Interviewer: The target is the sulfur reduction protein DsrE from Pseudomonadota: MKTVLSLAAASLAFASPSAVLAQEEEMEEVVVTSDMEFPDDAVWMHSFDAYESEAGKPNGAFRRALSFIRAMEAEGVDPERVKVAIVVHGPAVFDVVNDARYGEKYEGETNQAYNNIAQLIGYGAEIWVCGVAAKYHGVGNAHLLDGVRMAPSGTVAHAELQRRGFGLNAY

The starting minibinder has 78 residues: MDEYLEELKKLAEKMKELIKLMKEGGPSEEGKEKLRKYYRKMRKITRKFLDENKDDDEALKELMKLASELNELYEEYK

Predicted starting complex, target first:
């Protein structure tokens, strides 16, 4: 069918539509653009809550926090005006420990949230662990990944973040 | 070692030296503005590093140690 355009096979030189094309078809043509404006003087301070954990899986709250950072950047928001924090409690305390401690809890597994946490720390995010949940689960300060910090409790961490101007992003 | 990671280490040394000078001689608006510029550049290089190295566990561990230290220092002296 695409006999003529397959001269790409013969000669060429086309933008990659094409390939393949066929195509390619039918989910294309949906255009999504944002109508939101981002004032140059706005500072976006958002916290996320990480409660759930699934053995051997990445943590959804860390992925959502990274998605927020990347979406703001794609809109051209200055990275210094985007501040992110995550409060970790409940079973999610295991998603922020080294592989040795993770494997004690989830035999045969390594911490699959590590990559997202490394990216978040690299972007300057704050990650606070509920000390009450940590104590309950036998997670001490020495088990935490670099850059992850212990708070007295998850509620204290959220309150301190809110005092500093962080808004909880419930998503 | 990725060249971006070496570039980050060089920036980290510049930030630490600037912070040391501000501790010894007192902060100045010029010093704080320079610190902000280094930190912004560090954040841009970090993105490029992560785009190339997100599957390299040893590189990520090194980034994590470096970034966590610098984030704390920057918070203290910005």
């Amino acid at each position: 069918m695409k006999t003529v355009l397959s001269l790409a096979a013969a000669s060429l030189a086309f933008a990659s539509p094409s390939a393949v094309l066929a195509q390619e078809e039918e989910m294309e043509e949906v255009v999504v653009t944002s109508d939101m404006e981002f004032p140059d003087d706005a500072v976006w301070m958002h916290s996320f809550d990480a409660y759930e954990s699934e053995a051997g899986k990445p943590n959804g709250a860390f992925r959502r926090a990274l998605s927020f950072i990347r979406a703001m950047e794609a809109e051209g928001v200055d990275p210094e005006r985007v501040k992110v924090a995550i409060v970790v409690h409940g079973p999610a305390v295991f998603d922020v420990v080294n592989d040795a401690r993770y494997g004690e809890k989830y035999e045969g597994e390594t911490n699959q949230a590590y990559n997202n946490i490394a990216q978040l720390i690299g972007y300057g995010a704050e990650i606070w662990v509920c000390g009450v949940a940590a104590k309950y689960h036998g997670v001490g300060n020495a088990h935490l990944l670099d850059g992850v910090r212990m708070a007295p409790s998850g509620t204290v961490a959220h309150a301190e973040l809110q005092r500093r101007g962080f808004g909880l992003n419930a998503y | 070692m990725d060249e971006y990671l070496e570039e980050l280490k060089k920036l980290a040394e510049k930030m630490k030296e600037l912070i040391k000078l501000m501790k010894e001689g007192g902060p100045s608006e010029e010093g704080k503005e320079k610190l902000r510029k280094y930190y912004r550049k560090m954040r841009k290089i970090t993105r490029k590093f992560l785009d190339e190295n997100k599957d390299d566990d040893e590189a990520l561990k090194e980034l994590m140690k470096l970034a966590s230290e610098l984030n704390e220092l920057y918070e203290e002296y910005k």

How does it sit?

Designer: Helices 2 and 3 lie against the target helix running from Y114 to Y123. Binder L50, L60, M64 and A67 supply nonpolar contacts, while R40 and R47 form salt bridges with target E80 and E73. Every structure and outcome here is a model's prediction, untested by experiment.

Interviewer: What does L60F do? That helix 3 leucine rests against target Y114, N115 and A118.

Designer: It brings a predicted loss. Phenylalanine keeps N115 and A118 but gives up Y114, so the rigid ring may fit less well.

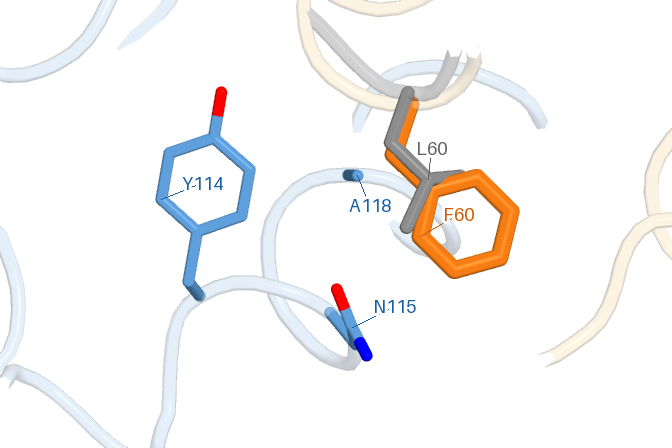
L60F beside target Y114, N115 and A118, with the old side chain gray, the new one orange and target residues blue. Each close-up shows one of several predicted models, with close polar atoms joined by dashes; the text goes by what most predictions agree on, which may be fewer bonds.

Interviewer: And R47N/L60M/E75D? The arginine meets target E73 and Y123, the leucine is as before, and the glutamate sits near the like-charged target E126.

Designer: The prediction is essentially unchanged. Asparagine hydrogen-bonds to E73 and Y123, methionine keeps only A118, and aspartate pairs with target R149. These changes may offset one another.

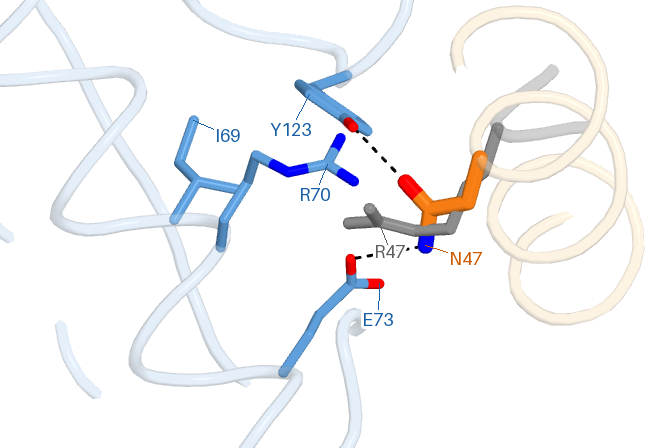
R47N with target I69, R70, E73 and Y123.

Interviewer: What about A67T, where helix 3 lies against target I121?

Designer: A predicted loss. Threonine only grazes target I121 and G122; perhaps its branched, polar side chain sits awkwardly in this version of the interface.

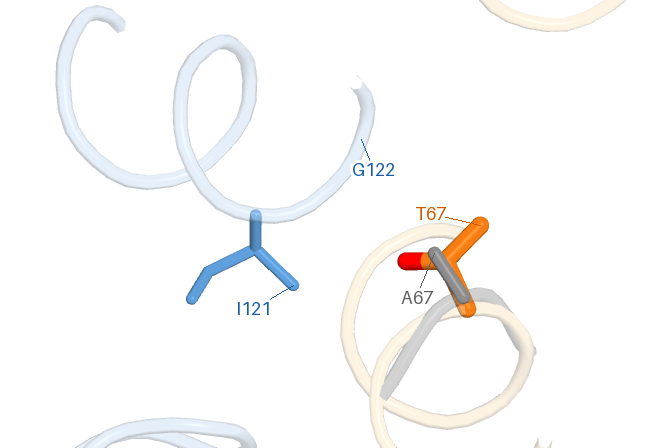
A67T with target I121 and G122.

Interviewer: Take R36F/R40L/L63S. R36 grazes target E80, R40 pairs with it, and L63 brushes target A118 and G122.

Designer: The predicted loss is large, with no reliable placement of the binder. Removing two positive charges beside an acidic loop could matter, as could losing a leucine that may support the fold.

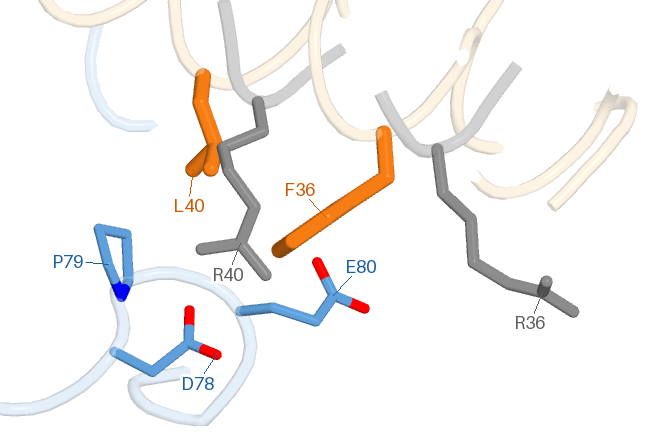
R40L and R36F with target D78, P79 and E80.

Interviewer: How about R40K/M42R, on helix 2? The arginine pairs with target E80, and the methionine has no lasting target contact.

Designer: This design gives a predicted gain and becomes the incumbent, our best so far. K40 pairs with target D78, and R42 hydrogen-bonds to the backbone of target G122. Binder R36 takes over E80, while Y39 reaches target E80 and Y123. Wider polar contact plausibly helps, though neither substitution is isolated.

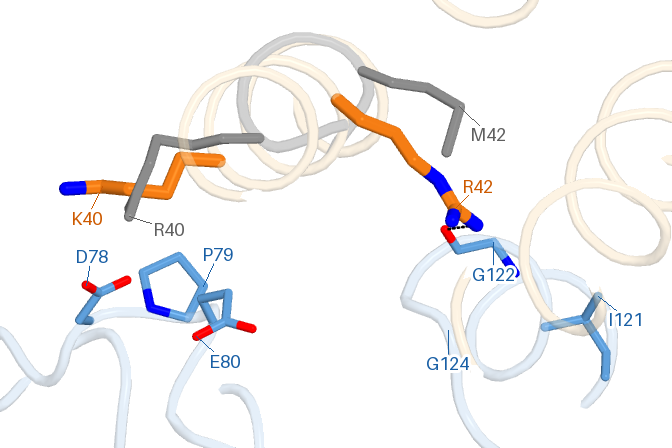
R40K and M42R with target D78, P79, E80, I121, G122 and G124.

Interviewer: Then K40I, replacing the lysine paired with target D78?

Designer: No appreciable change is predicted, so lysine stays. Isoleucine hardly reaches D78, and binder R43 loses a salt bridge with target E73. Apparently both pairings are dispensable here.

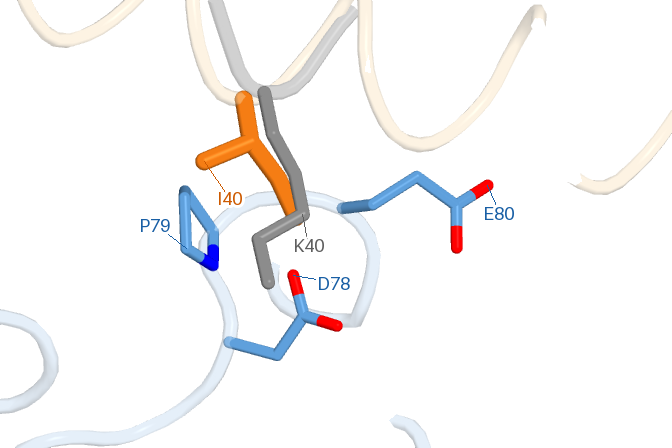
K40I with target D78, P79 and E80.

Interviewer: Consider L50S/L60V/N71W. L50 contacts target Q119 and Y123, L60 meets target Y114 and A118, and N71 hydrogen-bonds to the backbone of target I121.

Designer: Together they cause a large predicted loss, and the model finds no convincing arrangement. Shrinking two leucines probably strips away nonpolar contact, while tryptophan may crowd a close backbone approach. The blame cannot be divided.

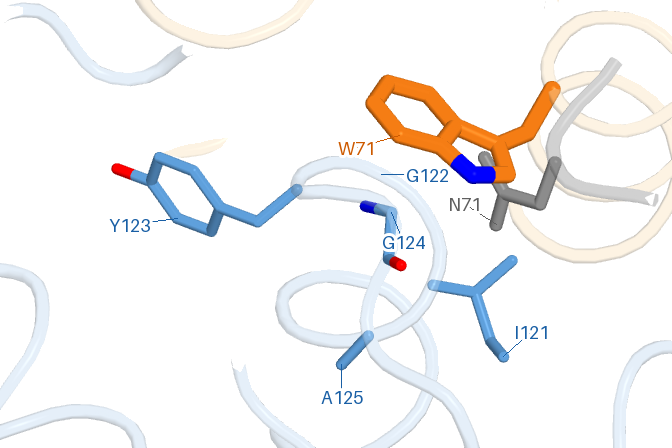
N71W with target I121, G122, Y123, G124 and A125.

Interviewer: What happens with L50F, at that helix 2 leucine against target Q119 and Y123?

Designer: A predicted gain makes it the incumbent. The ring lies against target A118 and Q119, and its broad face probably covers this stretch of helix better. Farther away, binder R36 switches from target E80 to D78, and K40 loses its salt bridge.

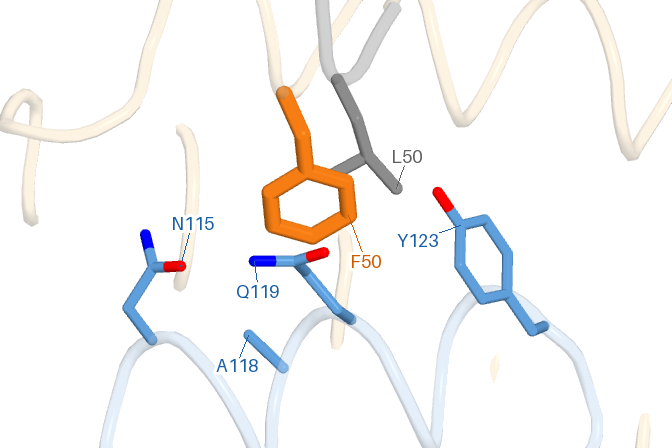
L50F with target N115, A118, Q119 and Y123.

Interviewer: And R43I/S68A/K78N? R43 contacts target P79 and Y123, hydrogen-bonding to the latter's backbone. S68 bonds to the backbone of target G147, and K78 has no stable partner.

Designer: They earn a predicted gain, and all three carry forward. I43 keeps P79 and Y123, while A68 and N78 make only glancing contacts. Binder K40 regains target D78 from R36, and R42 bonds to the backbone of target I121. Isoleucine may suit the proline and aromatic ring, and alanine favors helices, but the credit belongs to the set.

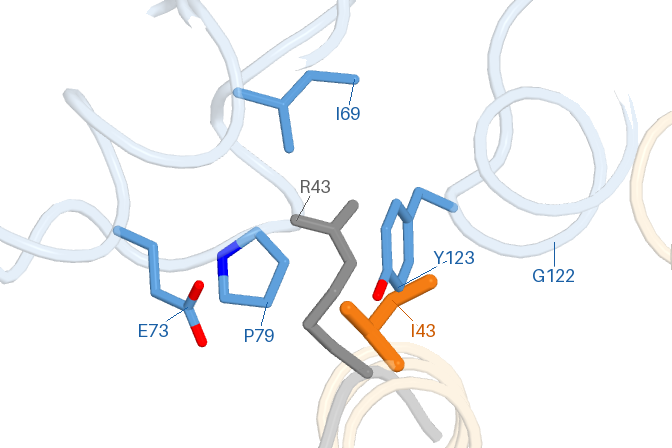
R43I with target I69, E73, P79, G122 and Y123.

Interviewer: How does T46S/A67T fare? The threonine lies against target G122 and Y123, the alanine against target I121.

Designer: It shows a predicted loss. S46 only skims G122, T67 contacts I121 and G122, and binder R42 loses its bond to I121. Threonine's methyl group at 46 may have supplied useful packing.

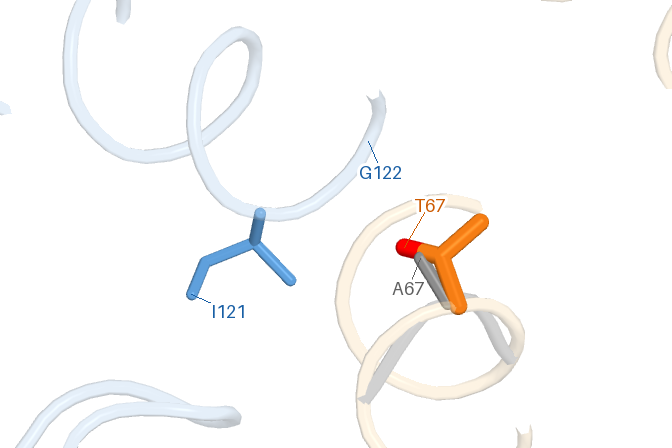
A67T with target I121 and G122.

Interviewer: What of R47K/E72K/Y74H? R47 pairs with target E73 and touches Y123, near the positive target R70. E72 meets target R149, and Y74 grazes target E80.

Designer: The result is a predicted loss. K47 touches E73 without a salt bridge, and K72 and H74 hold no lasting contacts. Weaker anchoring at 47, or a positive charge near R149, could be responsible.

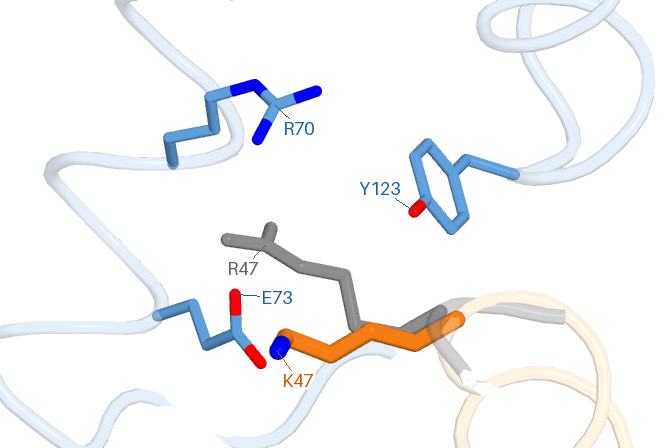
R47K with target R70, E73 and Y123.

Interviewer: Take A67T/E75W. The alanine meets target I121; the glutamate lies against target E126 and pairs with R149.

Designer: The prediction stays level, and the incumbent remains. T67 adds target G122, tryptophan spreads over target A125, E126 and R149, and binder E72 pairs with R149. The added contacts may merely replace the lost bridge.

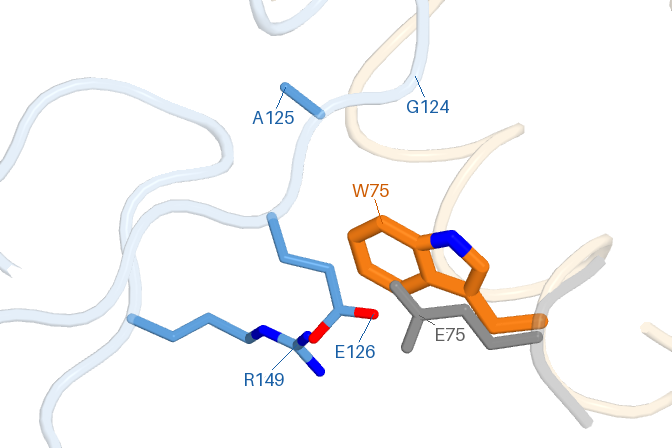
E75W with target G124, A125, E126 and R149.

Interviewer: And L11V/E75W, changing that same glutamate and a helix 1 leucine with no steady target contact?

Designer: Here there is a predicted loss. Tryptophan contacts only target E126, and valine stays off the interface. Valine might weaken the binder's helix, but the different tryptophan contacts also matter as a possible cause.

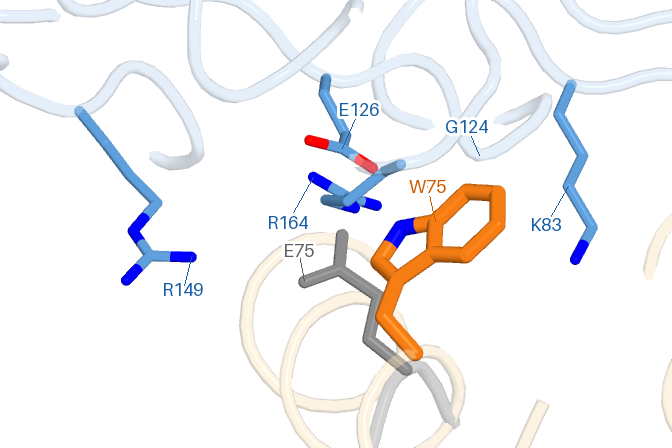
E75W with target K83, G124, E126, R149 and R164.

Interviewer: What about K16E/M64T/E75F? K16 is off the interface, M64 touches target Y114, A118 and D146, and E75 pairs with target R149.

Designer: That design also suffers a predicted loss. E16 finds no partner, T64 reaches target A118 and I121, and F75 touches only target E126. Losing methionine's reach to Y114, or the R149 bridge, may explain it.

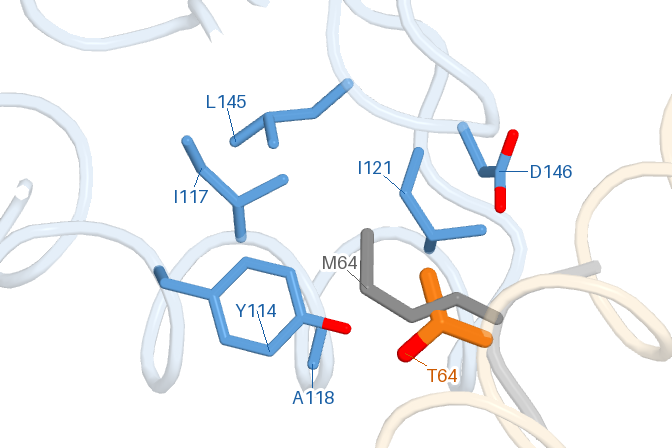
M64T with target Y114, I117, A118, I121, L145 and D146.

Interviewer: How about L18V/A67T? L18, in helix 1, has no regular target contact, and A67 meets target I121.

Designer: It comes out about even in the prediction and is not kept. V18 stays off the interface. T67 adds target G122 and binder M64 reaches target I117 and L145, perhaps offset by R42 losing its I121 bond.

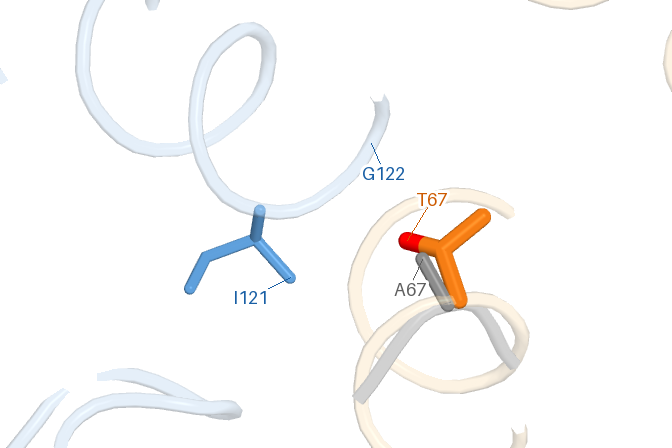
A67T with target I121 and G122.

Interviewer: Consider R47Y/N71F/N78D. R47 pairs with target E73, N71 bonds to the backbone of target I121, and N78 brushes target K83.

Designer: A large predicted loss follows. Y47 contacts target R70, E73 and Y123, F71 meets target G124, E126 and R149, and D78 on the binder has no partner. The rings apparently cannot replace the salt bridge and backbone bond. Both designs with an aromatic at 71 fare badly, though each includes other substitutions.

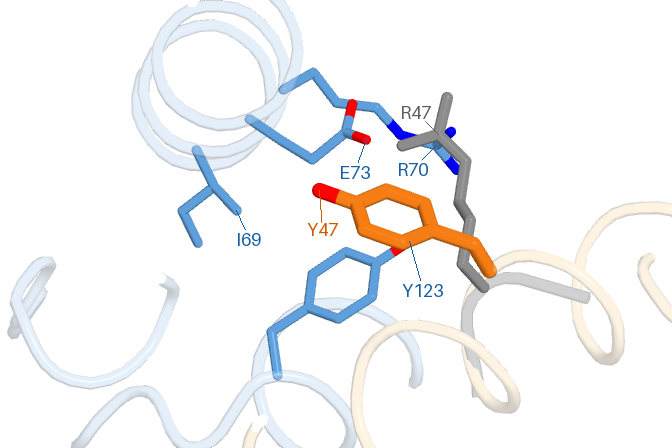
R47Y with target I69, R70, E73 and Y123.

Interviewer: And A67T alone, at the incumbent's contact with target I121?

Designer: It is predicted to be roughly neutral, so alanine stays. Threonine contacts I121 and G122, and binder M64 again gains contacts as R42 loses one. Its earlier cost therefore seems to depend on context, and T46S becomes the likelier cause of the loss when they are paired.

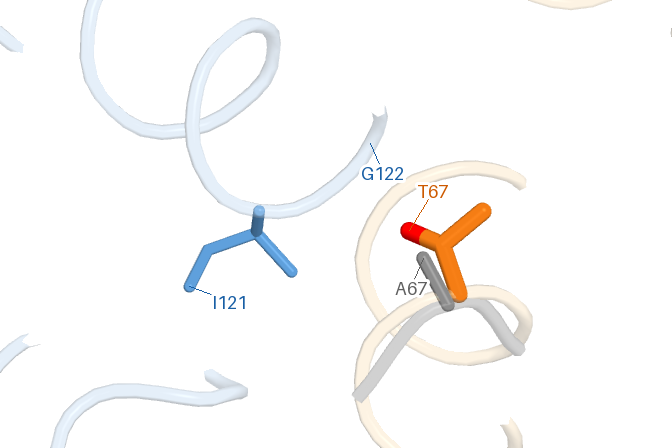
A67T with target I121 and G122.

Interviewer: Which design is best overall?

Designer: The one carrying R40K/M42R/R43I/L50F/S68A/K78N, a large predicted gain over the start, with a confidently modelled interface: MDEYLEELKKLAEKMKELIKLMKEGGPSEEGKEKLRKYYKKRIKITRKFFDENKDDDEALKELMKLAAELNELYEEYN

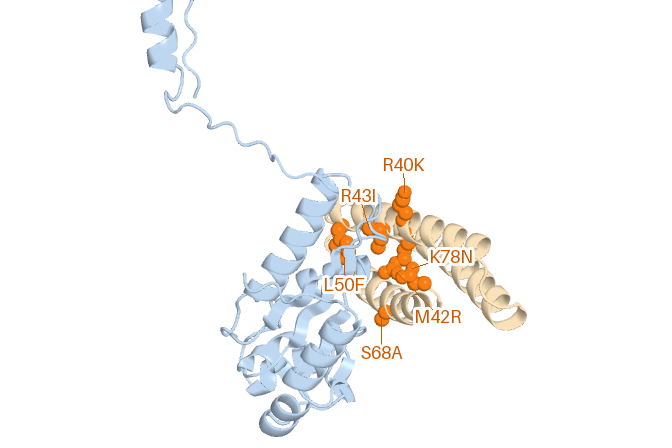
The final complex, with the target pale blue, the binder pale orange and side chains that differ from the start as orange spheres.

Interviewer: What does this target want from a binder?

Designer: The predictions favor nonpolar cover along the target helix from Y114 to Y123. On the binder, that means phenylalanine at 50, leucine at 60 and threonine at 46, probably with methionine at 64, isoleucine at 43 and a small residue at 67. They also favor hydrogen-bond donors, binder R42 and N71, for the backbone around target I121 and G122, and a polar partner such as R47 for target E73. Charges at binder 40 and 75 appear replaceable.

They disfavor phenylalanine at 60 and serine at 46. From combined substitutions, they also caution against aromatics at 71, shrinking 50, 60 or 64, and removing both positive charges facing the target's D78 to E80 loop.